Mutations in a minibinder for a phage gp6-like head-tail connector protein

The target was a phage gp6-like head-tail connector protein from Eubacteriales.

Target sequence: MTKAEKIRKIQGILELKDSRGDLYVDLLKTMGDLKTNYGDYMITEPIDCDEELERISGADYELCTALLTMLLREDHFSNGSFERRFADGQVLPVLVRMKDVLSAGV

Starting binder sequence: GLSIPQKGKRVEAFEAEADKLAAEGDQKKYEELLEDFKAFYADLKANPDPENPAWVALHKNARQLGYKMVEGVEALREANQ

A model of the two together, with the target as the first chain:
């Protein structure tokens, strides 16, 4: 998938403003960017999602996809956590950063 | 309810059983264990004691185990495909 195609798909999700985690899993899978090795990108031990999310402003594309995967995996052991983080404004900024990094590399 | 030390023992028991089931390759029982862990984790978060260092440490340990178990179940699913 080209960068332009990824930008268009990310833009579509941003415009939906939907908090369902399955939409974000499907986005990452479709783009080939689901980071099953997200743990390799983390700097907190144990993983602290709030601290890791502070890294968004300087993140490259790979770290952004790892951060998004981290939040999606949290939801698998903490029911409702992804929707809560979305409501708290912690999810969409990751996608905005992903889009911005892809756009800058065009 | 369980006391904080009793909840700590529950976390240790979850991890030991997860390790055992992963070694046995028992995906179905691992998935059932994860569902039980999710209920435990939800209860832990619903009864927070953030001023108590023991609760904070317990919450951190349980969170780390949650990530371990989710990756563990994904690894079993891949191996069994």
């Amino acid at each position: 998938m080209t960068k332009a195609e990824k930008i268009r798909k990310i833009q579509g999700i941003l415009e939906l403003k939907d908090s369902r985690g399955d939409l974000y899993v499907d986005l990452l899978k479709t783009m080939g960017d689901l980071k099953t090795n997200y743990g390799d990108y983390m700097i907190t031990e144990p993983i602290d999602c709030d601290e890791e999310l502070e890294r968004i402003s300087g993140a490259d594309y790979e770290l952004c996809t790892a951060l998004l995967t981290m939040l999606l995996r949290e939801d698998h052991f903490s029911n409702g956590s992804f929707e809560r983080r979305f409501a708290d404004g912690q999810v969409l900024p990751v996608l905005v950063r992903m889009k911005d990094v892809l756009s800058a590399g065009v | 309810g369980l006391s904080i030390p009793q909840k700590g023992k529950r976390v240790e028991a979850f991890e030991a059983e997860a390790d055992k089931l992963a070694a046995e390759g028992d995906q179905k029982k691992y998935e059932e264990l994860l569902e039980d862990f999710k209920a435990f984790y939800a209860d832990l978060k619903a009864n927070p004691d953030p001023e108590n260092p023991a609760w904070v440490a317990l919450h951190k340990n349980a969170r780390q185990l949650g990530y371990k178990m989710v990756e563990g179940v994904e690894a079993l699913r891949e191996a069994n495909q």

Every structure and binding outcome described here came from computation, and none from measurement.

The first step changed Q to R at position 64, in helix 3 of the binder, and predicted affinity was higher. Q64 had rested against target P46 and hydrogen-bonded to the backbone of target I47. Arginine kept only the P46 contact, so the contacts did not explain the gain. This variant became the baseline, the best design so far and the parent of the next mutation.

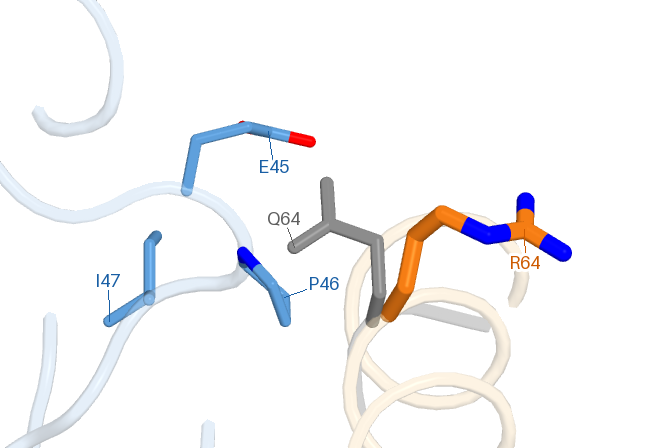
Q to R at position 64, with the old side chain in gray, the new one in orange, and target E45, P46 and I47 in blue. Each close-up shows one of several predicted models, with close polar atoms joined by dashes; the text counts only contacts that most of the models share.

Changing V to Y at position 70, also in helix 3, made predicted affinity far lower. Valine had nestled against target R73, H76 and F77, whereas the tyrosine variant could not be placed reliably on the target. The ring was probably too large for that space, and valine stayed.

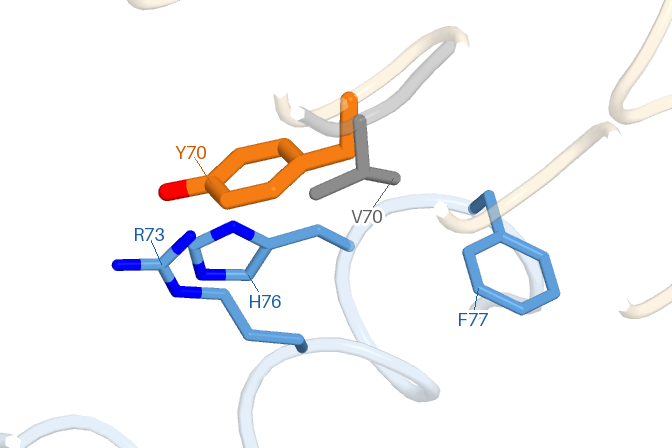
V to Y at position 70, with target R73, H76 and F77.

With R to T at position 63, predicted affinity was higher. Arginine had reached from helix 3 to target D48 and hydrogen-bonded to the backbone of target I47. Threonine only grazed target I47 and F77, and binder K38 and K45 lost hydrogen bonds. No new interaction clearly accounted for the improvement, but T63 joined R64 in the baseline.

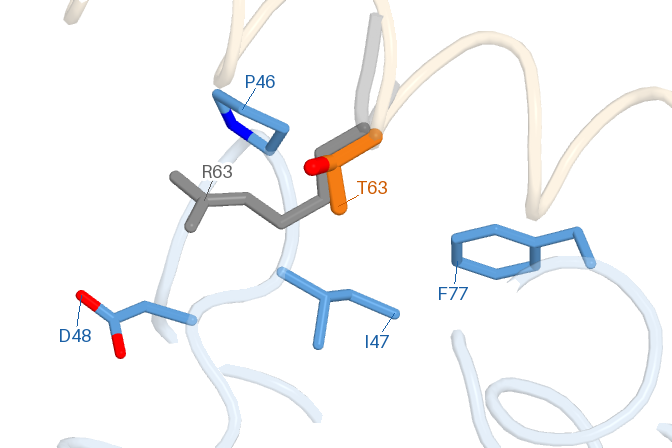
R to T at position 63, with target P46, I47, D48 and F77.

The mutation of V to I at position 70 lowered predicted affinity and was dropped. Isoleucine met target R73, H76 and F77 just as valine had, which suggested that its extra carbon crowded a space already filled.

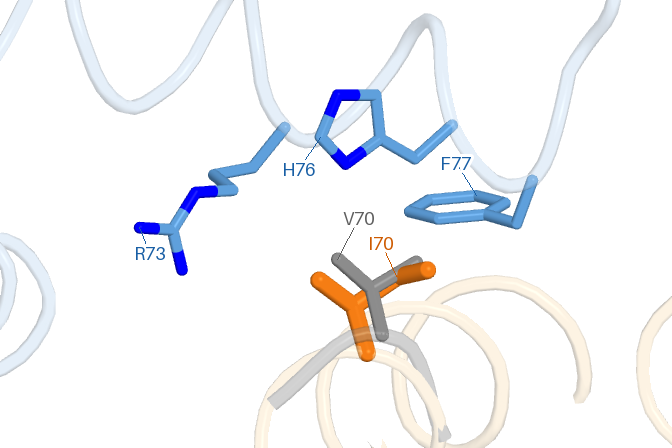
V to I at position 70, with target R73, H76 and F77.

In helix 2, L to F at position 34 gave lower predicted affinity. Leucine had only brushed target H76 and F77. Phenylalanine pressed against both, but binder K38 lost its contact with H76. The ring may have displaced a useful neighbor, and leucine was retained.

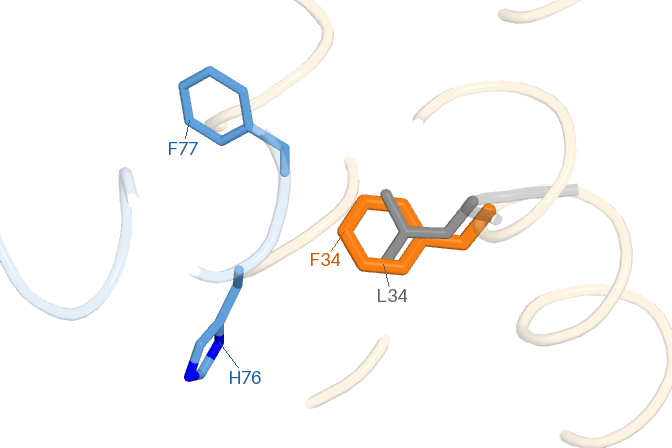
L to F at position 34, with target H76 and F77.

After G to E at position 66, in helix 3, predicted affinity was far lower. Glycine had lain just within reach of target F77, and with glutamate no dependable binding arrangement emerged. A charged side chain probably had neither room nor favorable surroundings beside that ring. The baseline kept glycine.

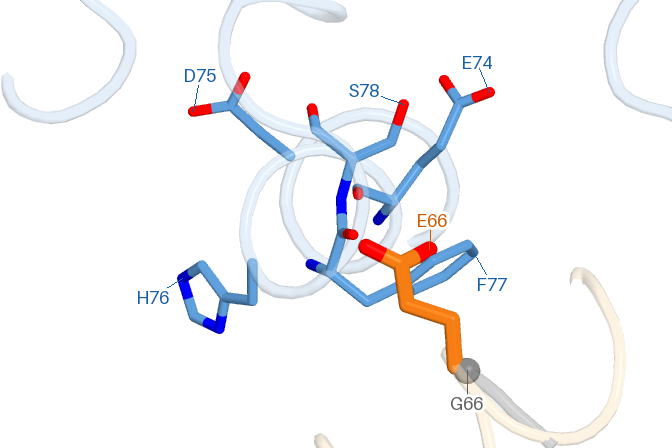
G to E at position 66, overlaid on the baseline pose, with target E74, D75, H76, F77 and S78.

The next step, G to A at position 66, also left predicted affinity far below the baseline. The new methyl group met target F77, but binder F37 lost that ring, binder Y41 lost target S78, and binder Y67 lost its hydrogen bond to the backbone of target M70. Even a methyl group seemed to shift the partners, at a cost that new hydrogen bonds from binder K38 and K45 did not repay.

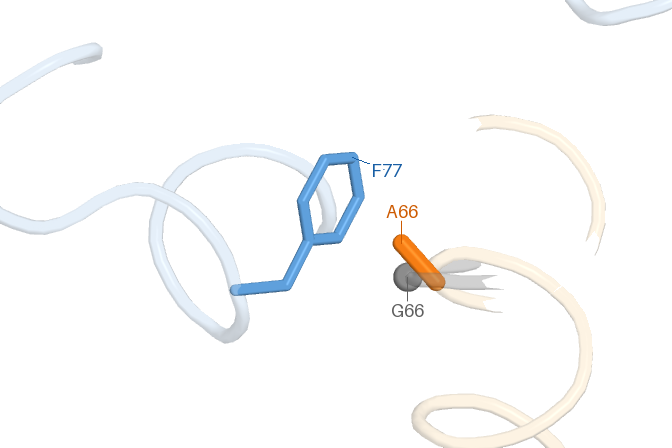
G to A at position 66, with target F77.

Mutating T to M at position 63 resulted in lower predicted affinity. Like threonine, methionine only skimmed target I47 and F77, adding a glancing contact with target E74. The longer, flexible side chain apparently found no pocket to settle into, and T63 remained.

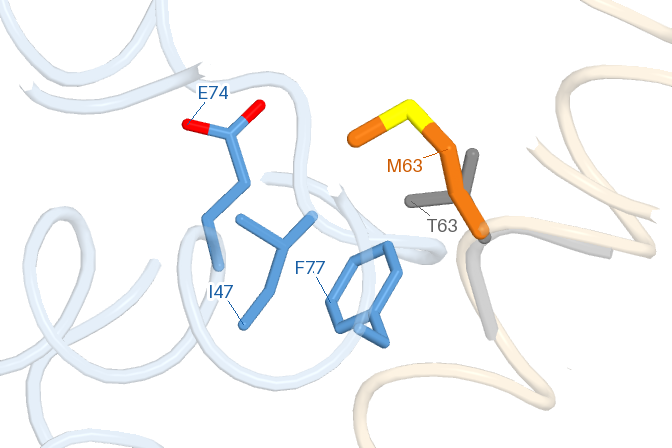
T to M at position 63, with target I47, E74 and F77.

For Y to M at position 67, in helix 3, predicted affinity was far lower. Tyrosine had lain among target Y38, I47, R73, E74 and F77 while hydrogen-bonding to the backbone of target M70. Methionine reached target C49 but gave up Y38, R73 and the hydrogen bond, and binder E71 lost its salt bridge to target R73. A flexible chain seemed a poor substitute for a broad ring with a polar tip, and tyrosine stayed.

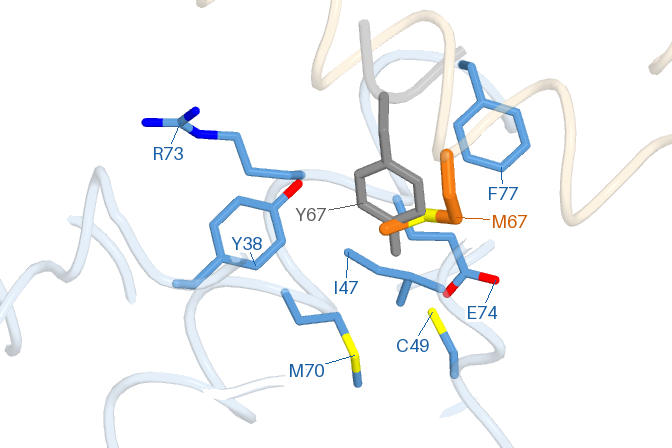
Y to M at position 67, with target Y38, I47, C49, M70, R73, E74 and F77.

Farther along binder helix 3, E to Y at position 74 left predicted affinity about the same. Glutamate had leaned on target R73, while tyrosine lay against both target R73 and H76 and hydrogen-bonded to each. Those bonds may have done little more than replace bonds to water. The mutation was not carried forward.

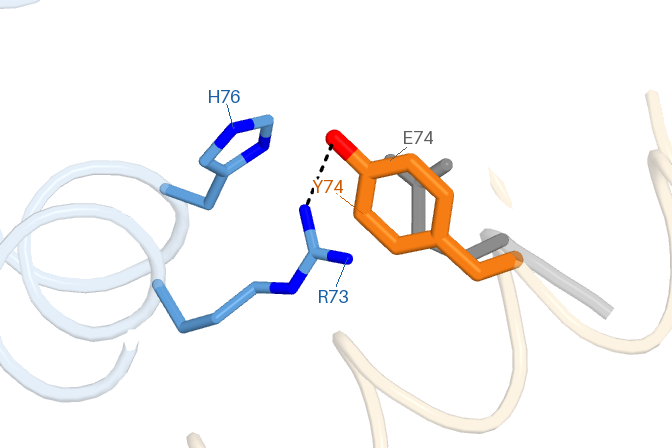
E to Y at binder position 74, with target R73 and H76.

A change of Y to K at position 41, in helix 2, brought much lower predicted affinity and was discarded. Tyrosine had covered target F77 and S78, but lysine reached only F77. A slender, charged side chain was probably a poorer partner for phenylalanine than another aromatic ring.

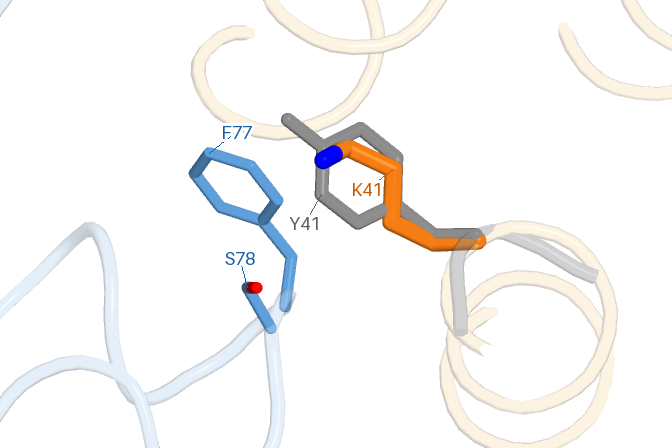
Y to K at position 41, with target F77 and S78.

With G to L at position 66, predicted affinity was far lower than the baseline's. Glycine's light contact with target F77 gave way to a complex too uncertain to interpret. Leucine ordinarily suits an aromatic neighbor, so size was the likelier obstacle.

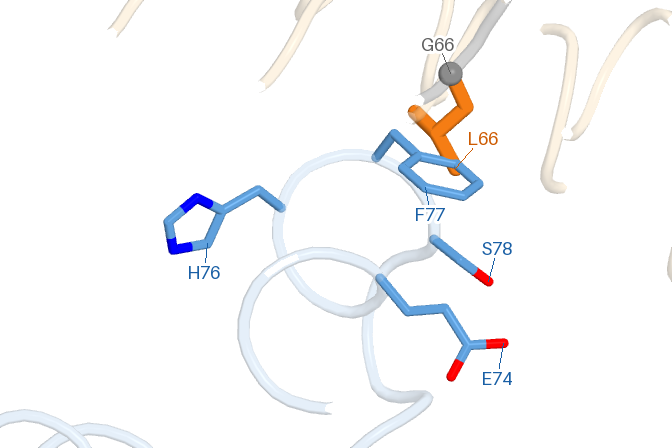
G to L at position 66, overlaid on the baseline pose, with target E74, H76, F77 and S78.

Changing Y to N at position 67 lowered predicted affinity sharply. Of tyrosine's partners, asparagine kept only target F77, and binder E71 lost both its hydrogen bond to target Y38 and its salt bridge to target R73. The short amide apparently could not span the site, and the baseline stood.

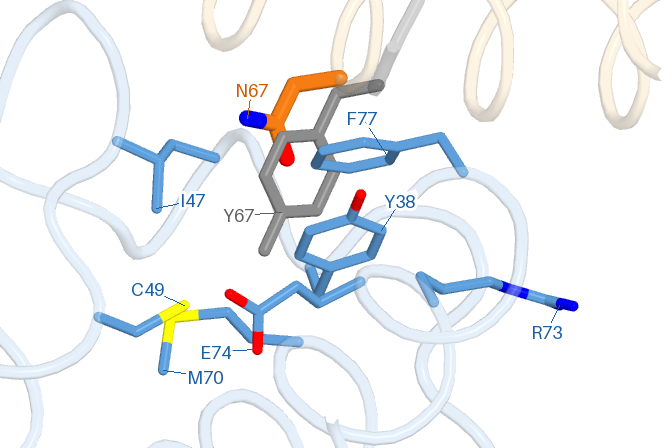
Y to N at position 67, with target Y38, I47, C49, M70, R73, E74 and F77.

Next came Y to L at position 67, for which predicted affinity was lower, though less severely than with methionine or asparagine. Leucine held on to target I47, R73 and F77 but lacked the backbone hydrogen bond, and binder E71 parted from target Y38. The E71 salt bridge survived, which may have softened the loss. Tyrosine was retained.

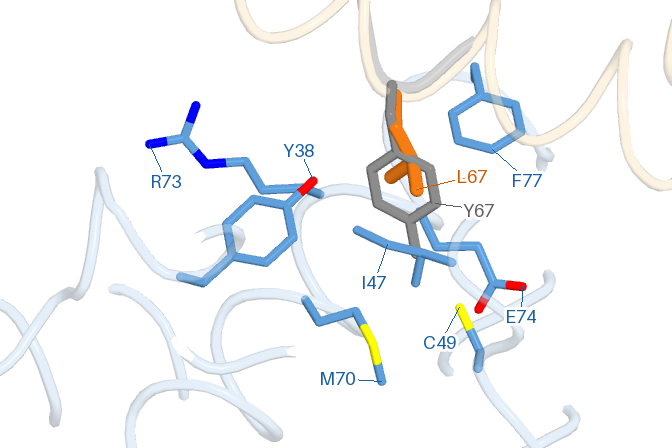
Y to L at position 67, with target Y38, I47, C49, M70, R73, E74 and F77.

After F to M at position 37, in helix 2, predicted affinity was essentially unchanged. Phenylalanine had touched target F77, whereas methionine made no lasting contact with the target, implying that this interaction contributed little. The baseline kept F37.

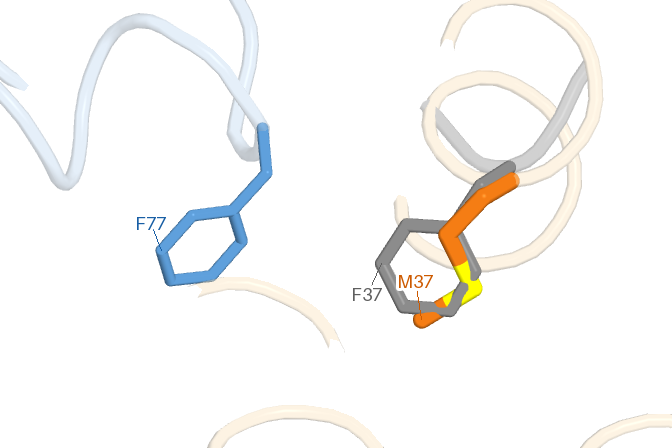
F to M at position 37, with target F77.

The mutation of E to F at position 74 of the binder gave higher predicted affinity. Where glutamate had met only target R73, phenylalanine also lay against target H76, and binder Y67 gained packing with target M70. Aromatic rings can stack well with arginine and histidine. Tyrosine had made similar contacts without benefit, perhaps because its hydroxyl was costly to withdraw from water. F74 entered the baseline.

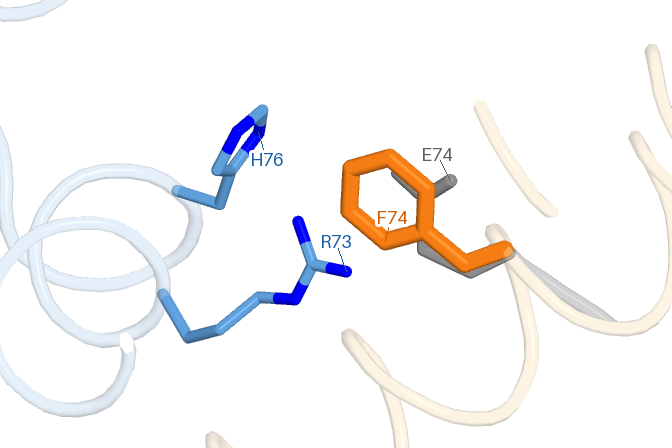
E to F at binder position 74, with target R73 and H76.

Repeated on this baseline, G to L at position 66 again made predicted affinity far lower. Glycine had sat at the edge of target F77, and the leucine variant found no convincing placement, so binder F74 apparently could not offset the likely crowding.

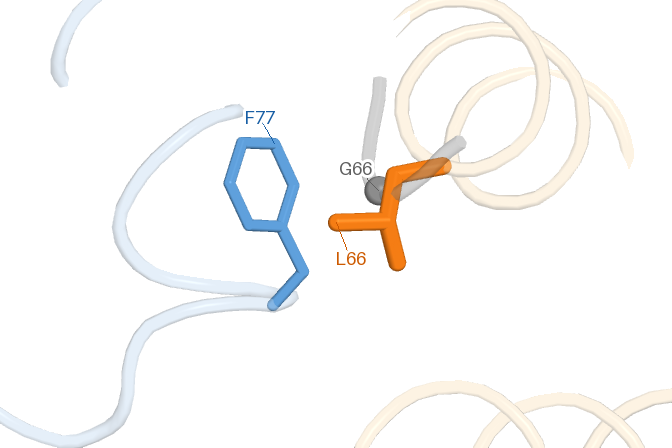
G to L at position 66, with target F77.

Following G to Q at position 66, predicted affinity was much lower. The binder could no longer be positioned with confidence, leaving no contacts to compare with glycine's faint one to target F77. Charged, nonpolar and neutral polar replacements had all fared badly, pointing to a lack of room, and glycine stayed.

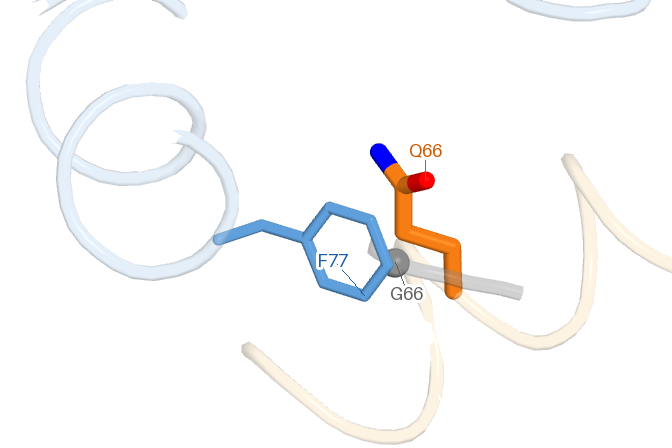
G to Q at position 66, with target F77.

The best design overall carried R to T at position 63, Q to R at position 64 and E to F at position 74. Its predicted affinity was far higher than that of the starting binder, and its interface was modelled with confidence.

Final binder sequence: GLSIPQKGKRVEAFEAEADKLAAEGDQKKYEELLEDFKAFYADLKANPDPENPAWVALHKNATRLGYKMVEGVFALREANQ

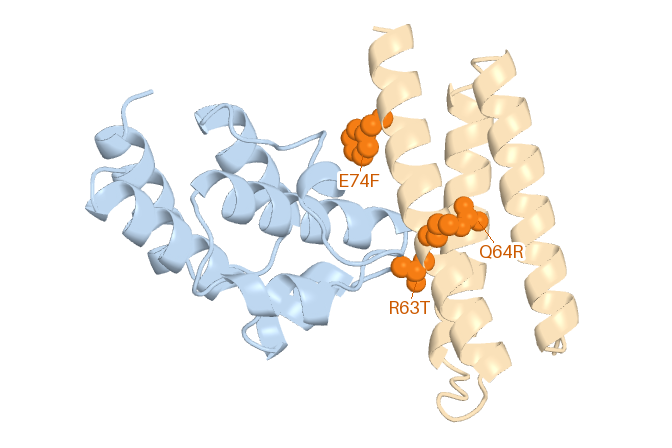
The final complex, with the target in pale blue, the binder in pale orange and the side chains that differ from the start as orange spheres.

Against this target, the predictions favored a binder whose helices 2 and 3 fitted closely around target R73, H76 and F77. The interface depended on tyrosine at binder position 67, with its broad contacts and backbone hydrogen bond, and on tyrosine rather than lysine at position 41. Close fit appeared to require glycine at 66 and compact valine at 70. Phenylalanine was preferred at 74, as were threonine at 63 and arginine at 64, the latter two for unclear reasons. Binder E71 linked target Y38 and R73, although it was never varied, and position 37 tolerated methionine.

The predictions argued against any side chain at binder position 66, extra bulk at 34 or 70, long side chains at 63, and removal of either key tyrosine. Additional contacts alone were an unreliable guide to higher predicted affinity.